Side-chain replacements in an antibody Fv directed at a bacterial DUF1971 domain-containing protein

The site considered here, on a bacterial DUF1971 domain-containing protein, mixes acidic and basic side chains with exposed backbone and small nonpolar patches. An antibody covering it must compensate polar groups for the water they lose while fitting the hydrocarbon between them. All structures and binding outcomes below are predictions, with no experimental measurement behind them.

Target sequence: MPLNLTAYQKTPVFTQETIPKVLLHRHTTKEGSWGKISIISGQLCYRILTDPPEEYWLTPDSPGIVEPQVPHQVESLDPVEFYVEFYHEAES

Starting Fv: VH: QVQLVQSGAEVKKPGSSVKVSCKASGGTSSYFVIHWVRQAPGQGLEYLGYIQPKYGKTNYNEKFKGRVTITADKSTSTAYMELSSLRSEDTAVYYCAREDRLKPNSSFDYWGQGTMVTVSS VL: DVVMTQSPLSLPVTLGQPASISCRSSQSLLHILDGNYLYWFQQRPGQSPRRLIYKASNRDSGVPDRFSGSGSGTDFTLKISRVEAEDVGVYYCMQDLHSPPTFGQGTKLEIK

Predicted starting complex, target first:
């Protein structure tokens, strides 16, 4: 994750029951926009939609980094609490 | 070309069980969520539940919990819905519908052809 | 369960004329980050349902542009700008924000 990123938005805390469907399906962040997925409790599957897909199980000690325009999704099989912070590249 | 092909019509007696199949073909079906919905003759649509075949995770409409069991076989890309303790009011067309987790906005975007289940004494 | 109420339940329409179907939910369908979880389906006679509109206003690929969806929160509308013979069938709204998903009663569209 680059050192020159500036946070600009933070989501509410989501649970396995409140995850918006857009996150459960293939999607991307905006151009120039990075995401950090932070787990408060439980775990969350972060899937990068390469061919074949790559899966990462995120935990409180292992946050997820979303690079700009990379197709991905998340899934919850078990109880989880998490939120997403969005960053954009600082002005030069 | 996504296709959801369901098993044929069934006639059942009250108190028995029925198991309807839904085979998904075309694309990467292991990432489909399969939803089950029914429609009694001349009536509207009623949700039963879903399965995520990759994980075997299910969720049921509480109205049917205890009577409905949804399963899947990943090797054949087939989901199954079993309804037990059948009553005449369970007479309906049973549909499967998909949600493809690898596509945006895919909830209920394709439906099977339906399976008529008739419960009569 | 969220109650979905459609109006009218029977809709006779003259070919080429507009049609409008209302759907009201007992709870808001607006997700703060993901829009309205409101869907429209068409069921032609003897066929399975077909999705027309997702998230209140987005037309599916292959759906004619004479179909449009609008609304937010609890009140939604499906419009057909010029009804054609192939539009005969029953139209259902569905919500998928609150578990379980629930459907409206259906609106039967017929040609006069």
């Amino acid at each position: 994750m680059p050192l020159n990123l500036t946070a600009y938005q933070k989501t509410p805390v989501f649970t396995q029951e409140t995850i918006p469907k857009v996150l459960l399906h293939r999607h991307t962040t905006k151009e120039g926009s990075w995401g950090k997925i932070s787990i408060i409790s439980g775990q969350l599957c972060y899937r990068i939609l390469t061919d074949p897909p790559e899966e990462y199980w995120l935990t409180p000690d292992s946050p997820g980094i979303v690079e700009p325009q990379v197709p991905h999704q998340v899934e919850s099989l078990d109880p989880v609490e998490f939120y997403v912070e969005f960053y954009h590249e600082a002005e030069s | 070309q996504v296709q959801l092909v369901q098993s044929g019509a069934e006639v059942k007696k009250p108190g028995s069980s029925v198991k309807v199949s839904c085979k998904a073909s075309g694309g990467t079906s292991s990432y489909f969520v399969i939803h089950w919905v029914r429609q009694a003759p001349g009536q509207g649509l009623e949700y039963l539940g879903y399965i995520q075949p990759k994980y075997g995770k299910t969720n049921y409409n509480e109205k049917f919990k205890g009577r409905v069991t949804i399963t899947a076989d990943k090797s054949t890309s087939t989901a199954y819905m079993e309804l037990s303790s059948l009553r005449s009011e369970d007479t309906a067309v049973y549909y499967c519908a998909r949600e493809d987790r690898l596509k945006p906005n895919s909830s209920f975007d394709y439906w099977g052809q339906g399976t008529m289940v008739t419960v009569s004494s | 369960d969220v109650v979905m109420t459609q109006s009218p339940l029977s809709l006779p329409v003259t070919l080429g004329q507009p049609a409008s179907i209302s759907c009201r939910s007992s709870q808001s369908l607006l997700h703060i980050l993901d829009g309205n979880y409101l869907y429209w389906f068409q069921q032609r006679p003897g066929q399975s349902p077909r999705r027309l509109i997702y998230k209140a206003s987005n037309r599916d690929s292959g759906v004619p542009d004479r179909f449009s969806g609008s609304g937010s929160g609890t009140d939604f509308t499906l419009k057909i700008s010029r009804v054609e013979a192939e539009d005969v069938g029953v139209y259902y709204c569905m919500q998928d924000l609150h578990s379980p998903p629930t459907f409206g009663q259906g609106t039967k569209l017929e040609i006069k």

Numbering is sequential along each chain. Antibody residues carry the prefix VH or VL, and unprefixed residues belong to the target. Initially, the VH loops cover H25, R47, E55 and E75, while the VL loops meet F14 and the stretch from P20 to V22. Each step is compared with the parent sequence, the best design up to that point.

Step 1, VH K54H/N105T in CDR-H2 and CDR-H3, ranks far worse. In the parent sequence, VH K54 forms a salt bridge with E55, and VH N105 only grazes H25. The variant cannot be placed reliably on the target. A shorter, mostly neutral histidine would probably give up the ion pair, although the two replacements are not tested separately.

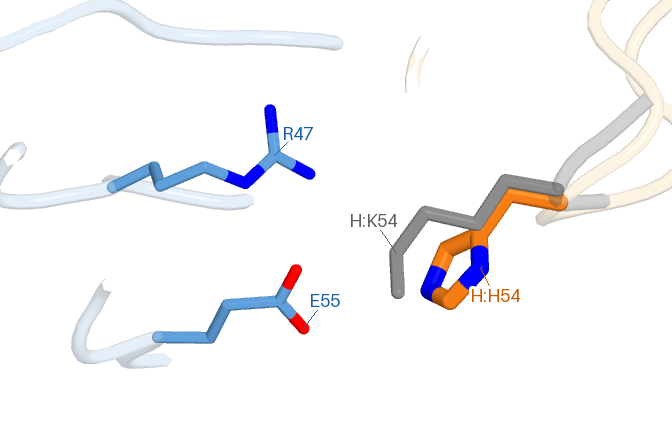
VH K54H near R47 and E55, with the old side chain gray, the new one orange and target residues blue. The close-ups each come from a single predicted structure, whose polar contacts are dashed; the text counts only contacts that most of the models share.

Step 2 makes VH L102R/S106F in CDR-H3, and predicted binding is much weaker. VH L102 originally rests against L49, with VH S106 at the edge of H25. No dependable complex emerges, perhaps because a charge enters a nonpolar contact or because a large ring crowds the histidine.

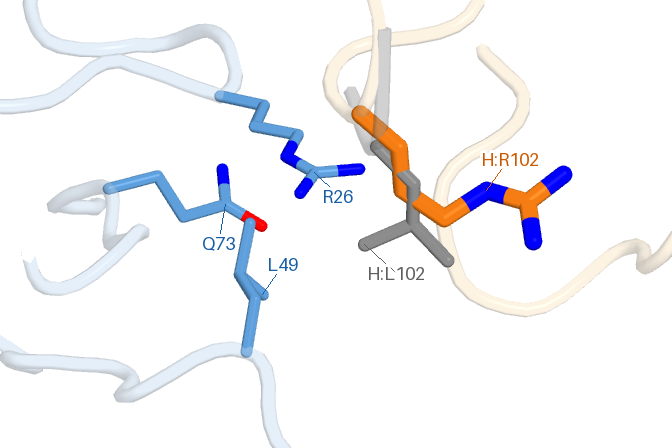
VH L102R overlaid on the parent pose, with R26, L49 and Q73.

In step 3, VH S107L/VL L33I gives a predicted gain and becomes the parent sequence. In CDR-L1, VL I33 keeps the leucine's contact with F14 and exchanges T11 for P20, while neighboring VL I32 picks up P12. In CDR-H3, VH L107 loses the serine's marginal contacts with K21 and H25. Elsewhere, VH R101 adds packing against H25 and a backbone hydrogen bond to Q73, and VH Y31 leaves P53. A closer nonpolar fit of CDR-L1 is plausible, but neither replacement can be credited alone.

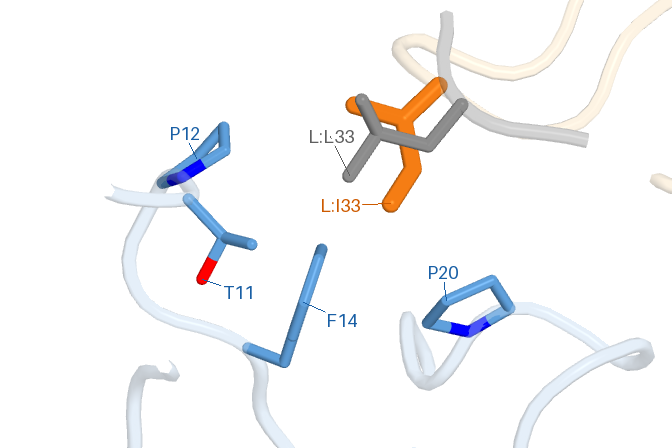
VL L33I among T11, P12, F14 and P20.

Step 4, VL Y39H in CDR-L1, is expected to give a weaker binder. The tyrosine just reaches K21, and the histidine has no persistent target contact. So small a difference in contacts does not readily explain the loss.

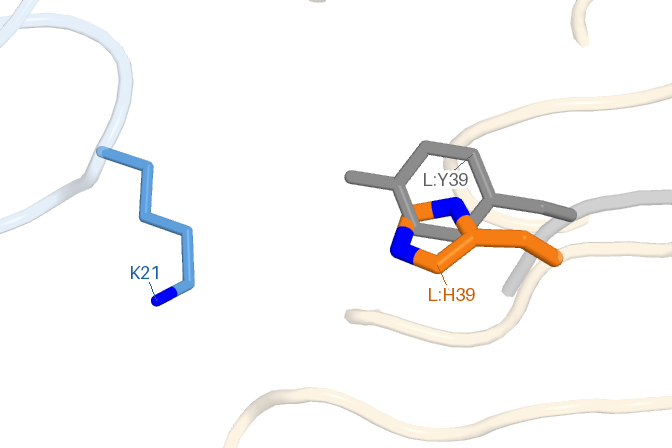
VL Y39H beside K21.

Step 5 combines VH K57M/VL D34L, with a large predicted loss. VH K57 in CDR-H2 normally hydrogen-bonds to the backbone of S76. VL D34 in CDR-L1 lies against P20 and V22 and hydrogen-bonds to the backbone of the helical residues K21 and V22. Neither nonpolar substitute can make these side-chain bonds, which may be why the variant has no well-defined binding mode.

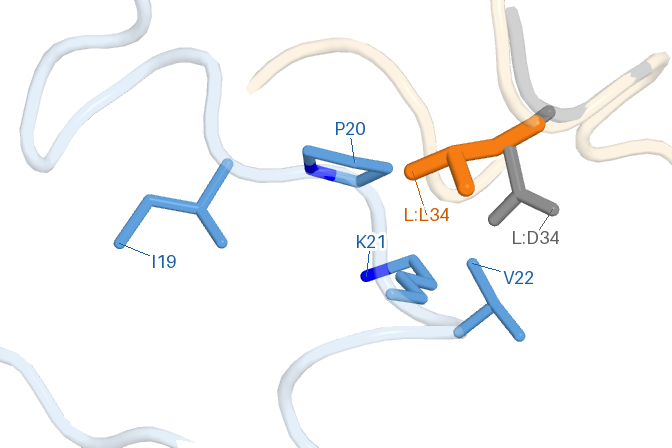
VL D34L superimposed on the parent pose, with I19, P20, K21 and V22.

With VH D100I/VL Y37M, step 6 ranks far worse. VH D100 in CDR-H3 scarcely meets H25, whereas VL Y37 in CDR-L1 lies along K21 and hydrogen-bonds to its backbone. The variant's placement is uncertain. Removal of the tyrosine ring and hydroxyl is a reasonable explanation, though altered CDR-H3 shape could contribute.

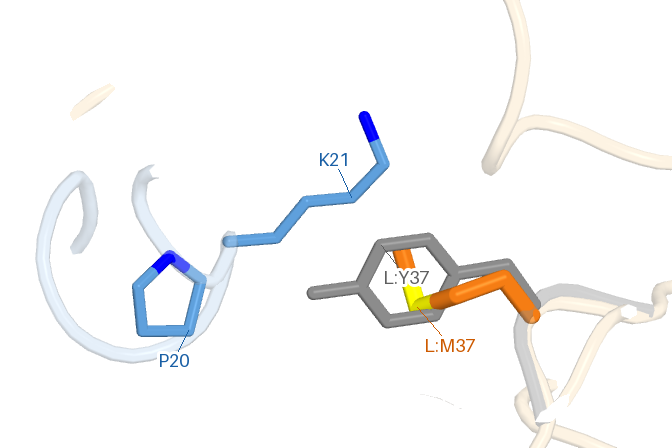
VL Y37M laid onto the parent pose near P20 and K21.

Step 7 introduces VH Y31R/VL I32L into CDR-H1 and CDR-L1, and predicted binding is far weaker. The original side chains contact R47 and P12, respectively, and the new ones cannot be located with confidence. Arginine might repel R47, and leucine's different branching might fit P12 less well.

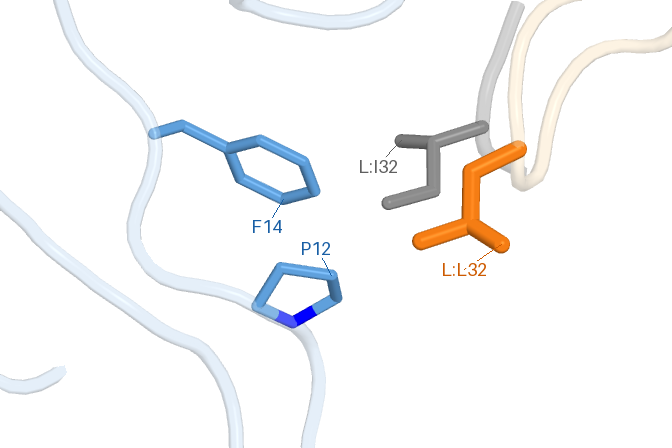
VL I32L overlaid on the parent pose beside P12 and F14.

Step 8, VH L107D in CDR-H3, is expected to give a stronger binder and is carried forward. Where leucine has no lasting contact, aspartate lies against K21 and forms a salt bridge, joining VL D96 around that lysine. The added charge pairing probably accounts for the gain, which comes even though VH R101 loses its H25 packing and Q73 hydrogen bond.

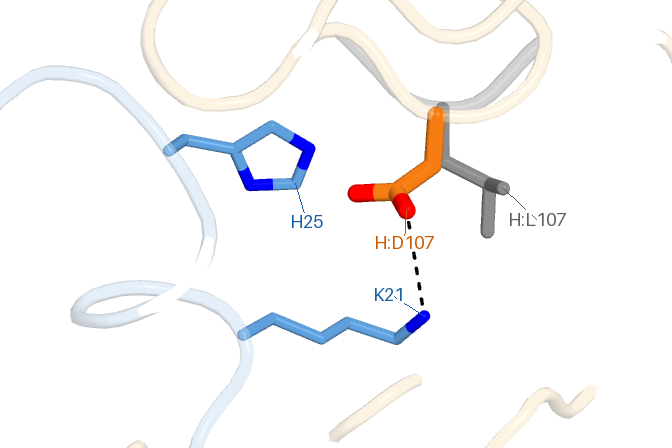
VH L107D with K21 and H25.

In step 9, VH E99S/D107S in CDR-H3 brings a large predicted loss. In the parent sequence, VH E99 packs against and hydrogen-bonds to H25, and VH D107 pairs with K21. No reliable complex is obtained with the serines, which are probably too short to maintain these contacts and carry no charge.

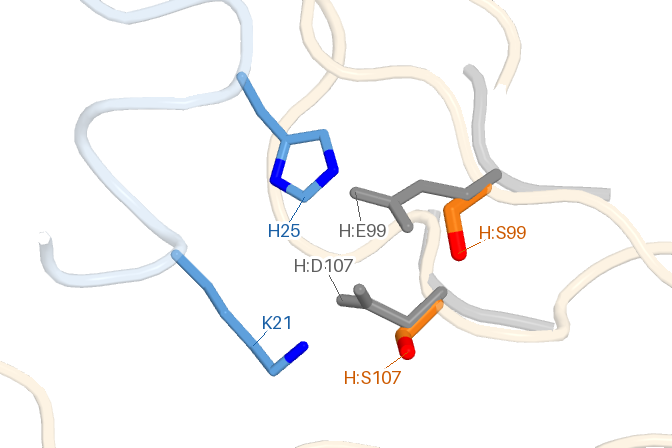
VH E99S/D107S superimposed on the parent pose, with K21 and H25.

Step 10, VH R101L in CDR-H3, ranks worse. Leucine keeps the main-chain hydrogen bond with R26 and gains a backbone bond to Q73, but the E75 salt bridge and L24 packing disappear. VH Y55 also trades its R47 hydrogen bond for contacts with E55 and W57. The new contacts apparently cannot make up for arginine's charge and reach.

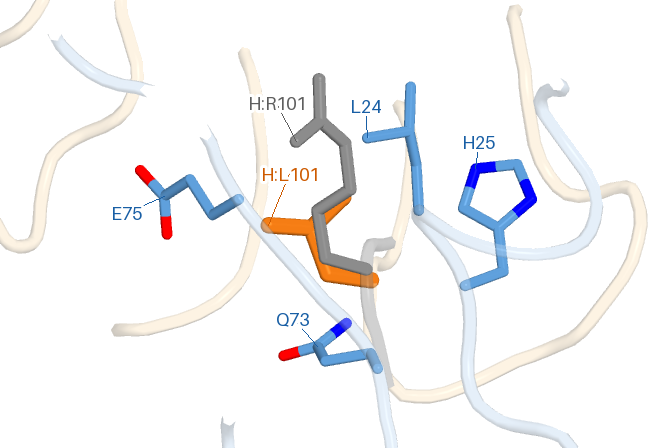
VH R101L among L24, H25, Q73 and E75.

Step 11 makes VH K57Y/VL H31Y, which is expected to be a much weaker binder. Beforehand, VH K57 bonds to the S76 backbone and touches L77, while VL H31 in CDR-L1 bonds to the T18 backbone and touches P20. The variant has no trustworthy pose, and the bulky tyrosines may be unable to reproduce those hydrogen-bond geometries.

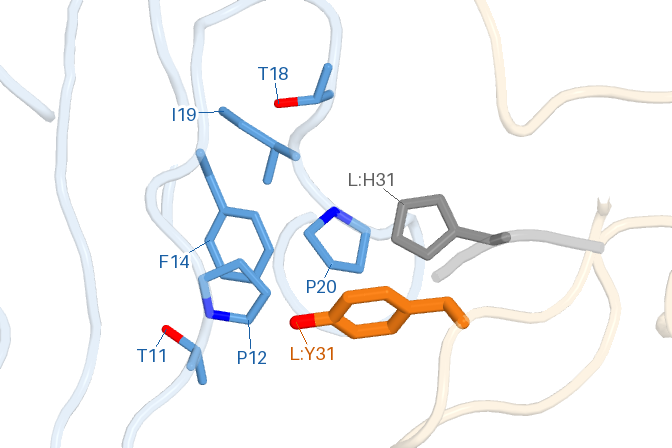
VL H31Y near F14, T18, I19 and P20.

Step 12 is VH E99T alone, and predicted binding is weaker. Threonine only brushes H25, which glutamate both packs against and hydrogen-bonds to. New hydrogen bonds appear elsewhere, including a backbone bond between VH D100 and H25, yet do not offset the change. This suggests that the position needs glutamate's length, its carboxylate or both.

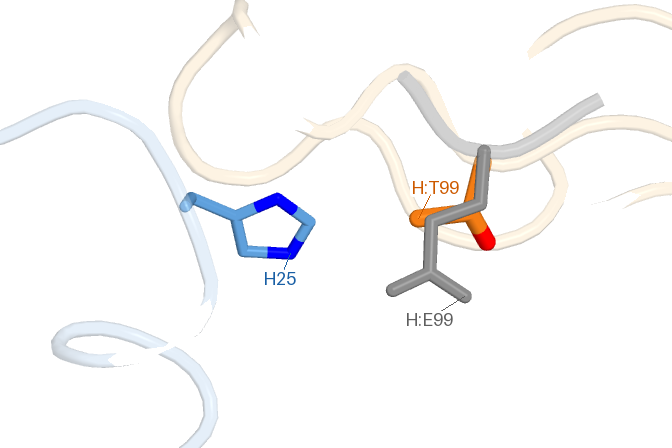
VH E99T beside H25.

In step 13, VH S29F/VL I32V ranks better and becomes the parent sequence. Neither serine nor phenylalanine at VH position 29, in CDR-H1, engages the target steadily. VL V32 preserves isoleucine's beta branching and its P12 contact, and VH R101 regains its H25 packing and backbone bond to Q73. Contacts at the replaced positions do not explain the gain, so an indirect effect on loop seating is possible.

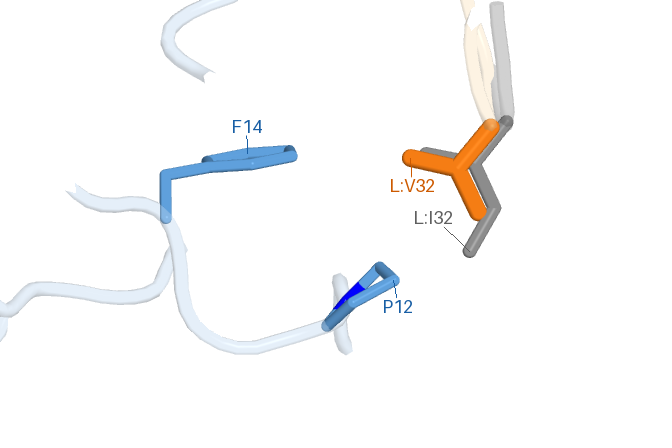
VL I32V with P12 and F14.

Step 14, VH Y55E/N105H in CDR-H2 and CDR-H3, gives a predicted loss. VH Y55 hydrogen-bonds to both R47 and E75, whereas glutamate forms a salt bridge with R47 but puts negative charge beside E75. VH H105, like the asparagine, hardly reaches H25. VH K57 gains an ion pair with E75, but VH R101 leaves L24 and comes near the like-charged R47, and VH S106 loses a hydrogen bond to H25. A neutral hydroxyl seems better suited than a carboxylate to sit between opposite charges.

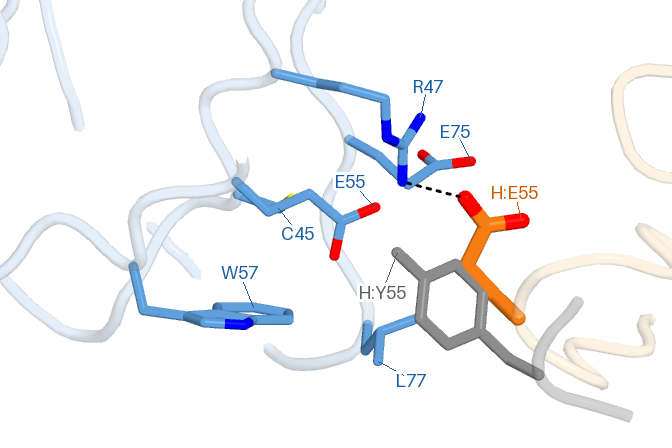
VH Y55E among R47, E55, W57, E75 and L77.

Step 15 places VL H31T/D34V in CDR-L1 and ranks far worse. Threonine gives up the histidine's contacts with T18 and P20. Valine still lies against P20 and V22 but lacks the hydrogen bonds to the K21 and V22 backbone, and VH D107 loses its packing against K21. Nonpolar contact alone appears insufficient along this stretch.

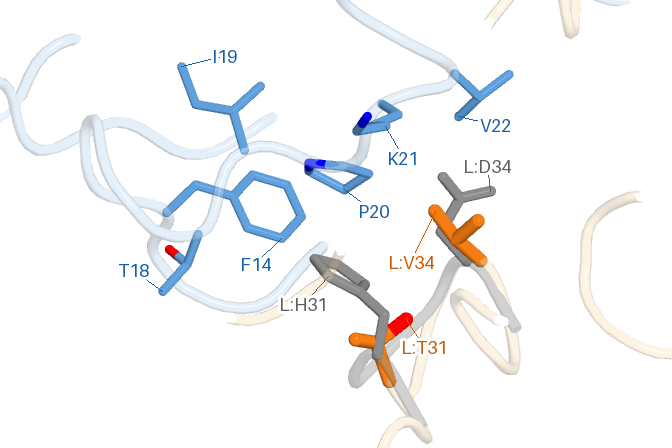
VL H31T/D34V with T18, P20, K21 and V22.

For step 16, VH D107S/VL D34S, predicted binding is much weaker. VH S107 loses the K21 salt bridge and merely skims H25. VL S34 retains contact with V22, but neither the P20 packing nor the bonds to the target backbone. Both replacements remove a carboxylate from around K21, a likely cause of the loss, although their shares cannot be separated.

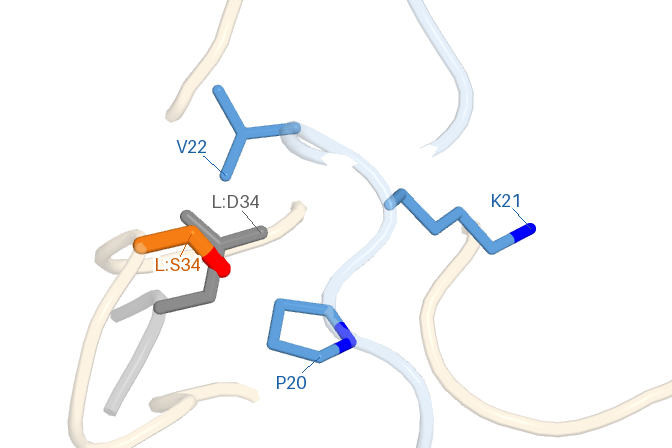
VL D34S beside P20, K21 and V22.

The best design overall is that of step 13. It differs from the starting Fv by VH S29F/S107D and VL I32V/L33I, is expected to be a far stronger binder, and has a confidently modelled interface.

Final Fv: VH: QVQLVQSGAEVKKPGSSVKVSCKASGGTFSYFVIHWVRQAPGQGLEYLGYIQPKYGKTNYNEKFKGRVTITADKSTSTAYMELSSLRSEDTAVYYCAREDRLKPNSDFDYWGQGTMVTVSS VL: DVVMTQSPLSLPVTLGQPASISCRSSQSLLHVIDGNYLYWFQQRPGQSPRRLIYKASNRDSGVPDRFSGSGSGTDFTLKISRVEAEDVGVYYCMQDLHSPPTFGQGTKLEIK

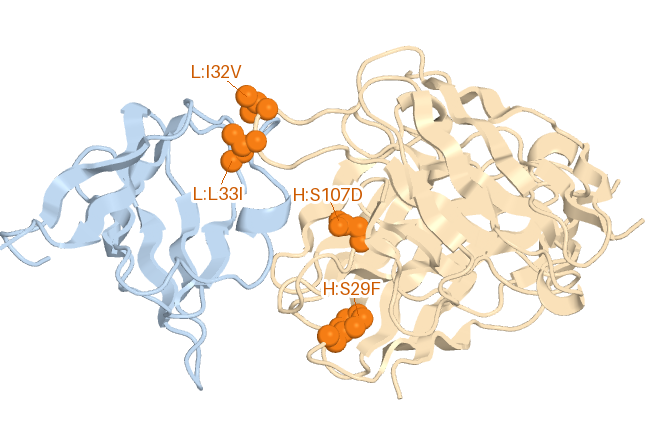
The final complex, with the target pale blue, the Fv pale orange and side chains that differ from the start as orange spheres.

Taken together, the predictions favor a binder that surrounds target K21 with carboxylates at VH D107 and VL D96, and that hydrogen-bonds to the nearby backbone through VL H31, VL D34 and VL Y37. Beta-branched nonpolar residues, VL V32 and VL I33, suit the patch formed by P12, F14 and P20. Across the rest of the site, the favored residues are a long acid at VH E99 for H25, a long base at VH R101 for E75, and a neutral hydrogen-bonding aromatic at VH Y55 between R47 and E75. VH K54 and VH K57 supply polar contacts to E55 and the S76 backbone, while VH Y31 and VH L102 cover R47 and L49.

Single replacements directly support VH E99, VH R101, VH D107 and VL Y39, whereas the other preferences rest on paired changes or modelled contacts. The predictions disfavor shortening or neutralizing the charged partners, exchanging backbone-binding side chains for hydrocarbon, and placing a like charge beside R47 or E75.